# Editing a minibinder against a Caenorhabditis C-type lectin domain

The target is a C-type lectin domain-containing protein from Caenorhabditis: MFNYPEAQSYCESMNSIVTGLETTEERDFIANTGVANLGSDYPQFAGFWVSGVRKSECYAERWESISFCTGIDMQQFTFSDNYLTNYAGYTWDQDQPNRDKVGVWQNCIQMWIRNAAKFPNNVNETLANGNVDDAVCEESYYESYQMRGFACGKVAENPDGAM

The starting binder has 67 residues: MIKIKDLSKVKIFTIAILPENGKNIYIFVAWIRETGEVLGILKMTEDEKSAILTLEDGYKIKIVKKK

Here is the predicted structure of the unmutated complex.
Amino acid sequence: MFNYPEAQSYCESMNSIVTGLETTEERDFIANTGVANLGSDYPQFAGFWVSGVRKSECYAERWESISFCTGIDMQQFTFSDNYLTNYAGYTWDQDQPNRDKVGVWQNCIQMWIRNAAKFPNNVNETLANGNVDDAVCEESYYESYQMRGFACGKVAENPDGAM
Amino acid sequence: MIKIKDLSKVKIFTIAILPENGKNIYIFVAWIRETGEVLGILKMTEDEKSAILTLEDGYKIKIVKKK
């Protein structure tokens, strides 16, 4: 399992970056690939890292007075994905982002992969496959979820493909 | 048959799958950014250093894992 810095380092080793979710089609493809390839040996959800790191002013003192730091405003994040032109693939799960978890800021973004094969009753719960949540960048394992993947992205400018 | 004239319109994803047991799997997907049309898919395990991703029109992209 990888935390966000480890995922970022892997993407960089492939001459790539952690990908953003420009379209719903992109989001769905990544999420469905996770479902198809993880099997069923994980909790109700697994997490995949995607691009987005909260700006420092959005977790500093007085962040609430900065309008783009509140709600679901995507300007509160910086994105390593320089090819990202919009955020249509970022669908925040119910009550997300919730920012602080027991005094630890959730400054990175994960995508939820549902374990419908092992937990079929979760199909009707509020958490949809592919929805995003903010998460602690340094975490890779917790009792209720596991970081079991990530996505890198690159425009194919160099067809000899050092990815 | 689709001809790929402008590679800047093609995005290559690496989707990393990190199973609890077994080797990590890396799925490479080439697709057209504007439409989401998938041009090719390649699965590599972490042991592999390179492979060839062949697109629908026969165009080949070599995937090389850096250190």

The binder's first strand pairs backbone to backbone with the target's F150, C152, K154 and A156. Nearby binder side chains meet two helical patches on the target, one around Y10 and M14, the other from E25 to N37.

All structures and outcomes here are computed, so every statement about binding is a prediction rather than a measurement. Each trial edits the baseline, the best design so far.

## L18P/W31F

What happens with proline at 18 and a smaller ring at 31? The binder's L18, just past the first strand, touches target M1, F2 and R148 through F150, with a backbone hydrogen bond to R148. Binder W31 rests on target E25, E26 and F29.

The result is a large predicted loss, with no reliable bound structure. Proline cannot donate a backbone hydrogen bond and phenylalanine covers less surface, so either edit could be responsible.

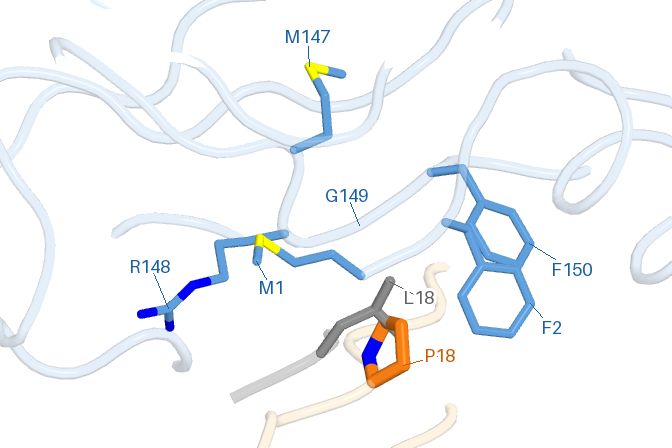
L18P near target M1, F2, R148 and F150, with the old side chain gray, the new one orange and target residues blue. Each close-up shows one of several predicted models, with close polar atoms joined by dashes; the text follows the consensus of the predictions, so the two can differ.

## I63S/V64I

Do two residues in the binder's fifth strand matter? I63 and V64 only graze target M14.

Predicted binding is about the same. S63 has no stable target contact, while I64 settles against M14 and binder K66 loses its packing on target S13. These positions seem peripheral.

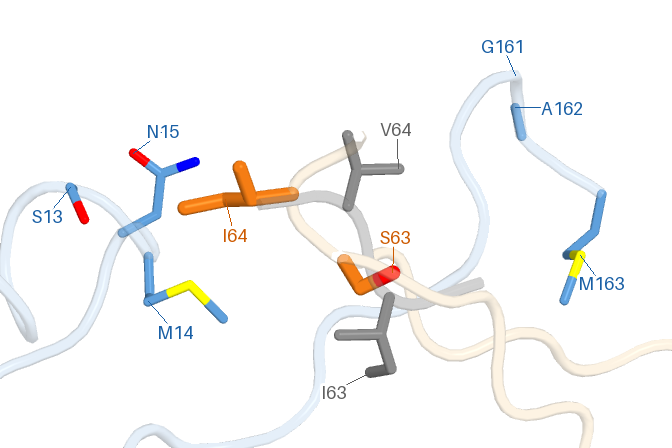
I63S and V64I near target S13, M14 and N15.

## K66E

What does reversing a charge in the binder's tail do? K66 lies against target S13 and hydrogen-bonds to N15.

The score is essentially level. Glutamate keeps both interactions, probably because these neutral polar partners accept either charge.

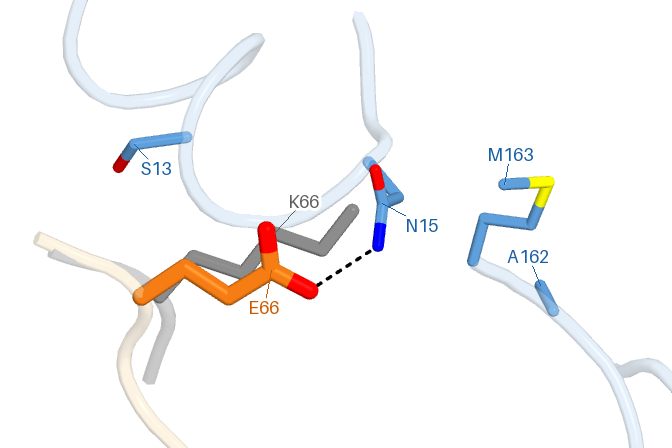
K66E beside target S13 and N15.

## L18M/V64I

How do two hydrophobic swaps fare? Binder L18 sits on the target's M1, F2 and R148 through F150, and V64 brushes M14.

No real change is predicted. Flexible methionine retains leucine's partners and adds hydrogen bonding to R148 through the backbone, while I64 only skims M14.

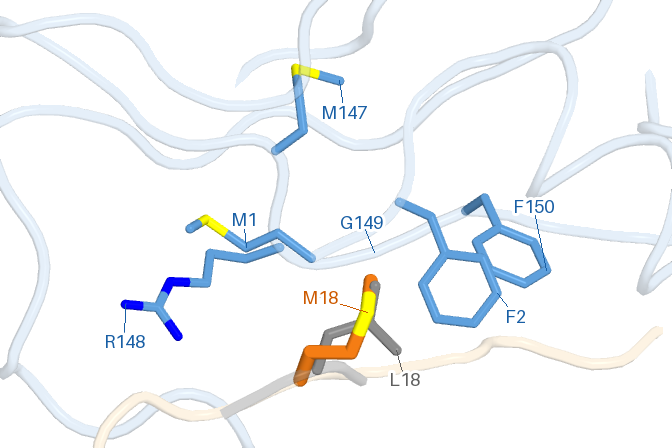
L18M among target M1, F2, R148 and F150.

## I12Y/I27S

What comes of an aromatic residue in the first strand and a small polar one in the second? Binder I12 pairs with target K154 and touches A156, while I27 leans on target N37.

The pair is predicted to weaken binding greatly, and the model cannot place the binder with confidence. Tyrosine may crowd the strand pairing, or serine may remove needed hydrophobic support.

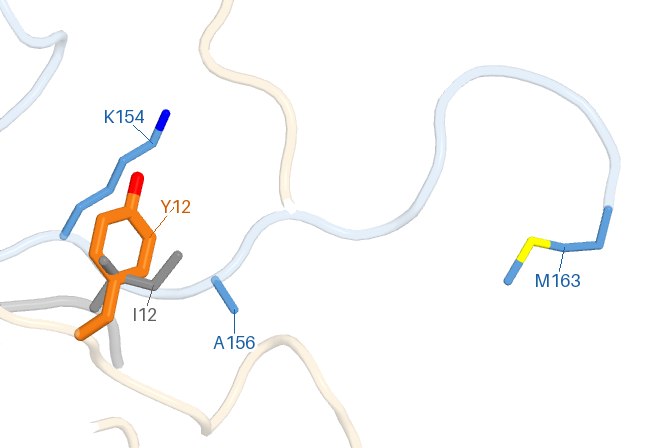
I12Y beside target K154 and A156.

## E20I/K66A

What if two charged loop residues become nonpolar? Binder E20 forms a salt bridge with target R148 but lies near the like-charged D41. K66 contacts target S13 and N15.

Predicted binding holds steady. I20 rests on R148, and A66 keeps touching S13 while gaining a backbone hydrogen bond to it. Losing an attraction and a repulsion together at 20 may roughly cancel.

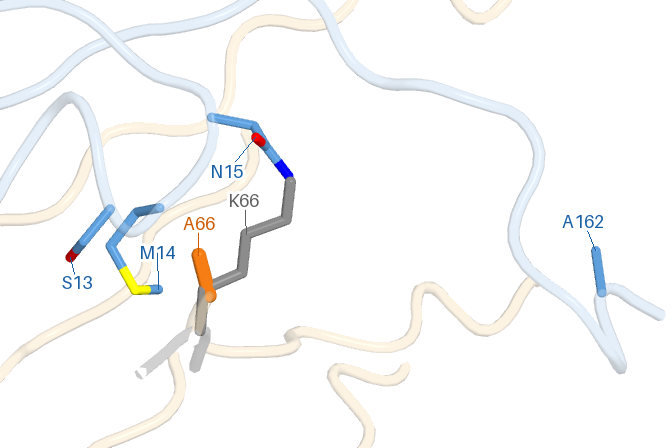
K66A near target S13, M14 and N15.

## Y26F/V64I

Does a hydroxyl matter in the second strand? Binder Y26 lies against target Y10, and V64 is at the fringe of M14.

The variant scores about even with the baseline. F26 still meets Y10, suggesting that the ring is sufficient, and I64 makes no lasting target contact.

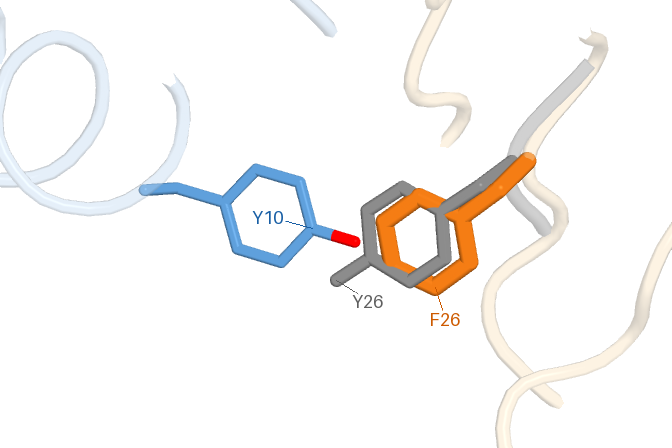
Y26F against target Y10.

## L7F/L18F

How does phenylalanine fare at both ends of the first strand? Binder L7 touches target A156, and L18 covers the patch around target F2 and R148.

The prediction hardly moves. F7 reaches along target A156 through P159, while F18 keeps the R148 backbone bond but loses M1. Broader contact at 7 brings no net benefit in this combination.

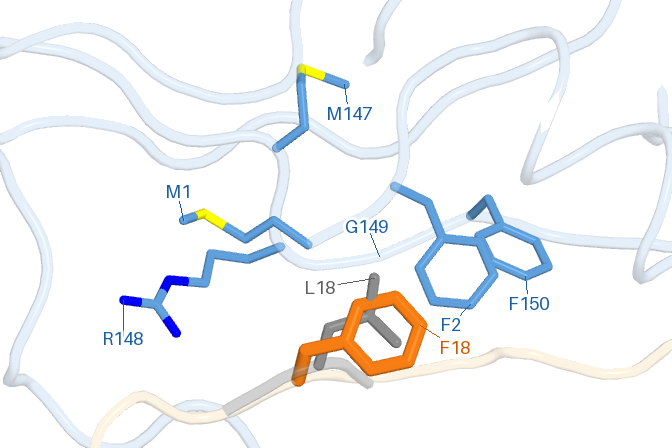
L18F near target F2, R148 and F150.

## L7F/I12L

What about phenylalanine at 7 with leucine at 12? Binder L7 and I12 both touch target A156, and I12 pairs with the backbone of K154.

This is a predicted gain, and both edits enter the baseline. F7 touches A156, while L12 keeps the pairing and now also packs against K154. Leucine branches farther from the backbone, which may suit lysine's hydrocarbon stem, though this trial cannot separate the edits.

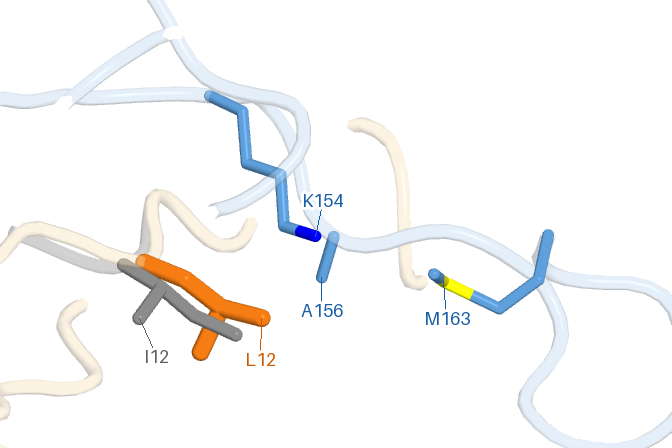
I12L beside target K154 and A156.

## A16F

What does a large ring do within the paired strand? Binder A16 touches target F150 and hydrogen-bonds to its backbone.

The edit is expected to hurt. F16 keeps that bond and reaches target F2, but binder T14 loses its packing on C152, and binder L18 comes away from G149 and F150. The ring probably displaces its neighbors.

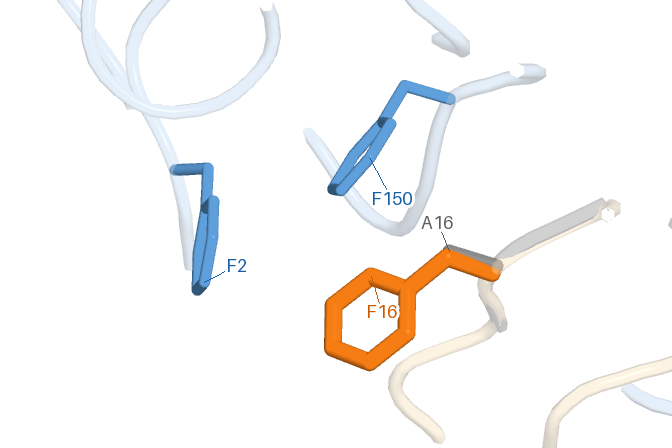
A16F beside target F2 and F150.

## L18Y

How does tyrosine compare with leucine at 18? Binder L18 still touches target M1, F2 and R148 through F150.

The two are about equal by the score. Y18 gives up M1 but preserves the other partners and the backbone bonding to R148. This position apparently accepts varied bulky side chains.

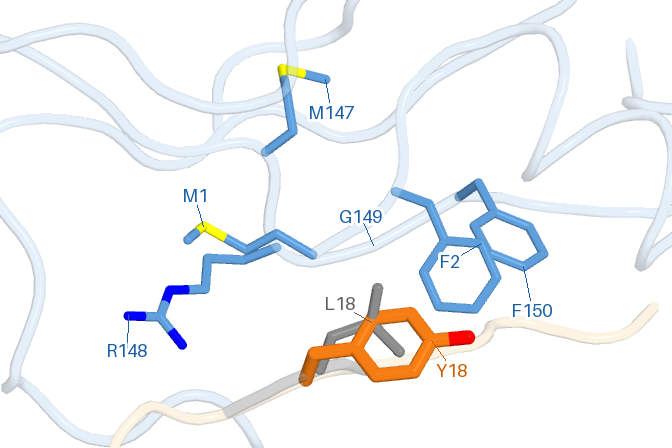
L18Y near target F2, R148 and F150.

## F13D/I27A

What follows from aspartate at 13 and alanine at 27? In this baseline, binder F13 lightly touches target E26, I30, C152 and G153, while I27 meets N37.

The variant is inferior by the score. D13 puts negative charge near target E26, and A27 only grazes T33. Repulsion and lost hydrophobic bulk are both plausible causes, despite a new salt bridge from binder R33 to target E26.

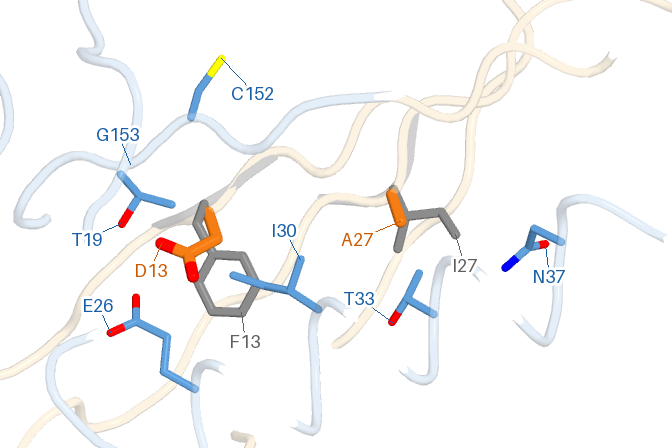
F13D and I27A near target E26, I30, T33 and N37.

## L12I/A16F

What happens when isoleucine returns to 12 alongside phenylalanine at 16? Binder L12 touches target K154 and A156, and A16 sits on F150.

A large loss is predicted. F16 again reaches target F2 while binder T14 and L18 lose packing. The drop exceeds that of A16F alone, which favors leucine at 12, at least in this setting. The contacts do not explain why, since I12 keeps the same partners.

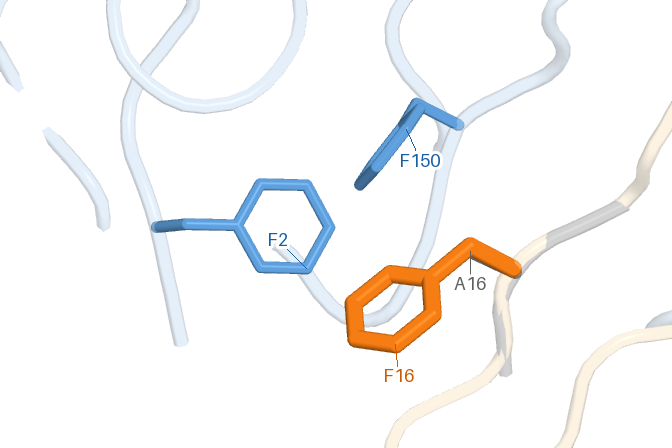
A16F near target F2 and F150.

## E56K/K67R

Can two loop positions with no stable target contact, binder E56 and K67, affect the outcome?

Together the edits are predicted to strengthen binding, and both are carried forward. R67 hydrogen-bonds to target S9, including its backbone, and lies against Y10. Arginine's flat, donor-rich tip suits such a spot. K56 stays out of contact, but its charge could favor this acidic target, so neither edit gets sole credit.

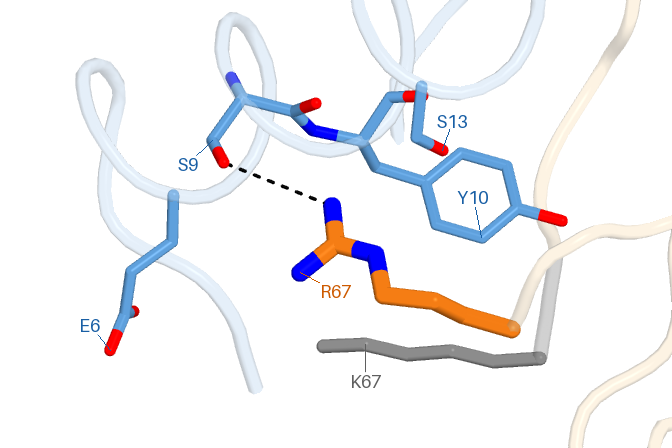
K67R near target S9, Y10 and S13.

## I32D

What does aspartate do in the second strand, where binder I32 has no consistent target contact?

The edit is expected to help and joins the baseline. D32 also stays clear of the target. Binder I15 gains target F48 and I17 gains T33, while binder K11 and L18 lose packing on E26 and F150, respectively. The effect may be indirect, and the contacts offer no clear explanation.

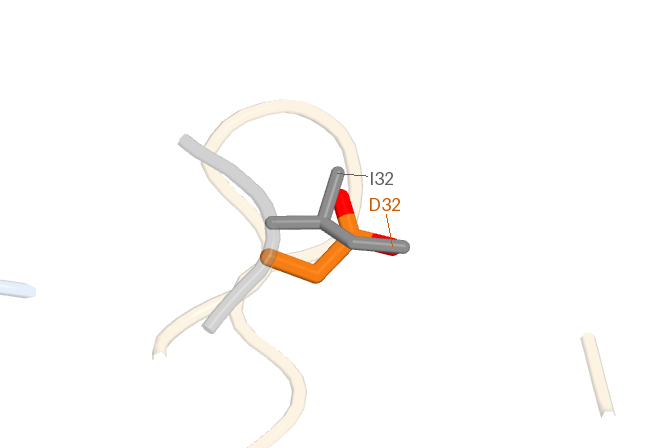
I32D, with no target residue close enough to be drawn.

## E20D/I27V

What does shortening two side chains do? Binder E20 forms a salt bridge with target R148 near D41, and I27 now rests on target T33.

Predicted binding is little changed. D20 still touches R148 but loses both the salt bridge and the close approach to D41, possibly another even trade. V27 keeps T33.

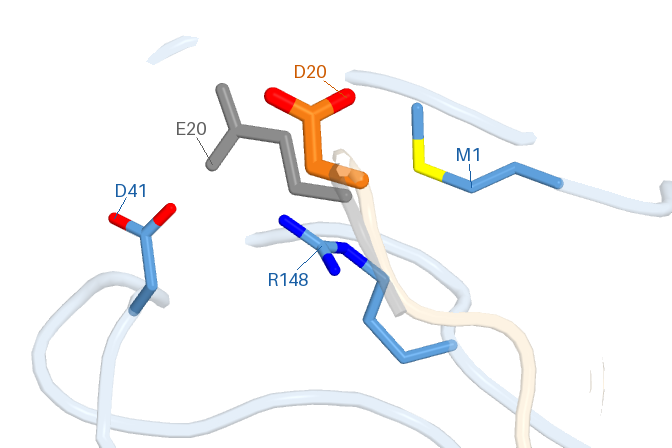
E20D near target D41 and R148.

## F13V/K43L

How do valine at 13 and leucine at 43 fare? Binder F13 now packs against target T19, E26 and I30, and K43, in the third strand, hydrogen-bonds to target N37.

The outcome is a predicted loss. V13 makes only glancing contacts, and L43 brushes N37 without hydrogen bonding. Either the missing ring or the missing bond could account for it.

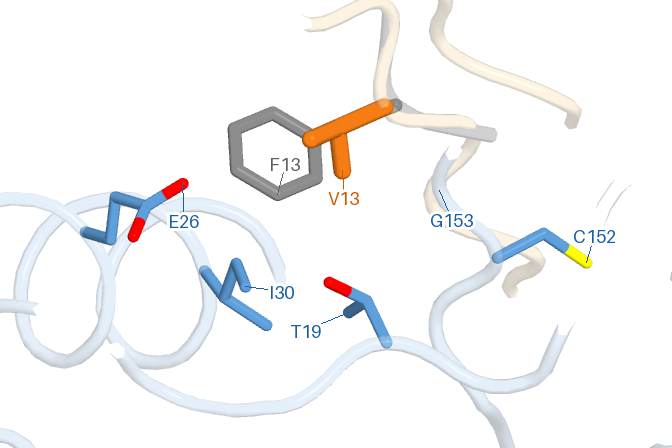
F13V near target T19, E26 and I30.

## The resulting design

The best design carries L7F/I12L/I32D/E56K/K67R: MIKIKDFSKVKLFTIAILPENGKNIYIFVAWDRETGEVLGILKMTEDEKSAILTLKDGYKIKIVKKR

It is far superior to the start by the score, and its interface is modelled with confidence.

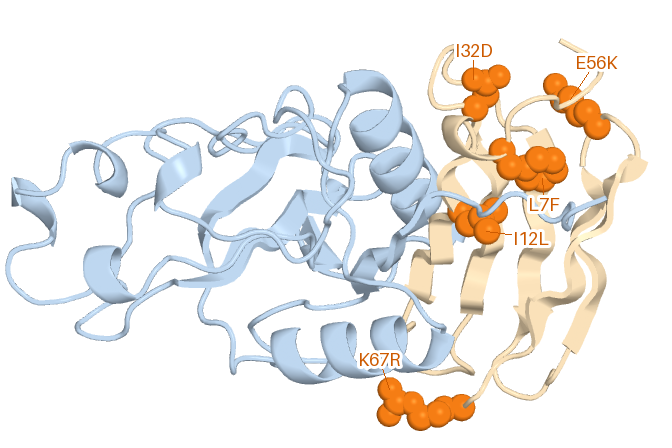
The whole complex, with the target pale blue, the binder pale orange and the changed side chains as orange spheres.

## What this target wants

The predictions favor a binder strand whose positions 10, 12, 14, 16 and 18 pair with target A156, K154, C152, F150 and R148. Leucine is preferred at 12, and alanine beats phenylalanine at 16. Position 18 tolerates leucine, methionine, phenylalanine or tyrosine.

Around that strand, the model places hydrophobic binder residues F13, I15, I17 and W31 against the target helix bearing E26, F29 and I30 or its surroundings, and F7 along target A156 through P159. Binder K11 forms salt bridges with target E26 and D81, and K43 bonds to N37. Arginine at 67, together with lysine at 56, is favored, as is aspartate at 32. Positions 20, 63, 64 and 66 look permissive.

The predictions argue against a bulky ring at 16. Proline at 18, tyrosine at 12, aspartate or valine at 13, serine or alanine at 27, phenylalanine at 31 and leucine at 43 also warrant caution, though each appears only within a losing pair.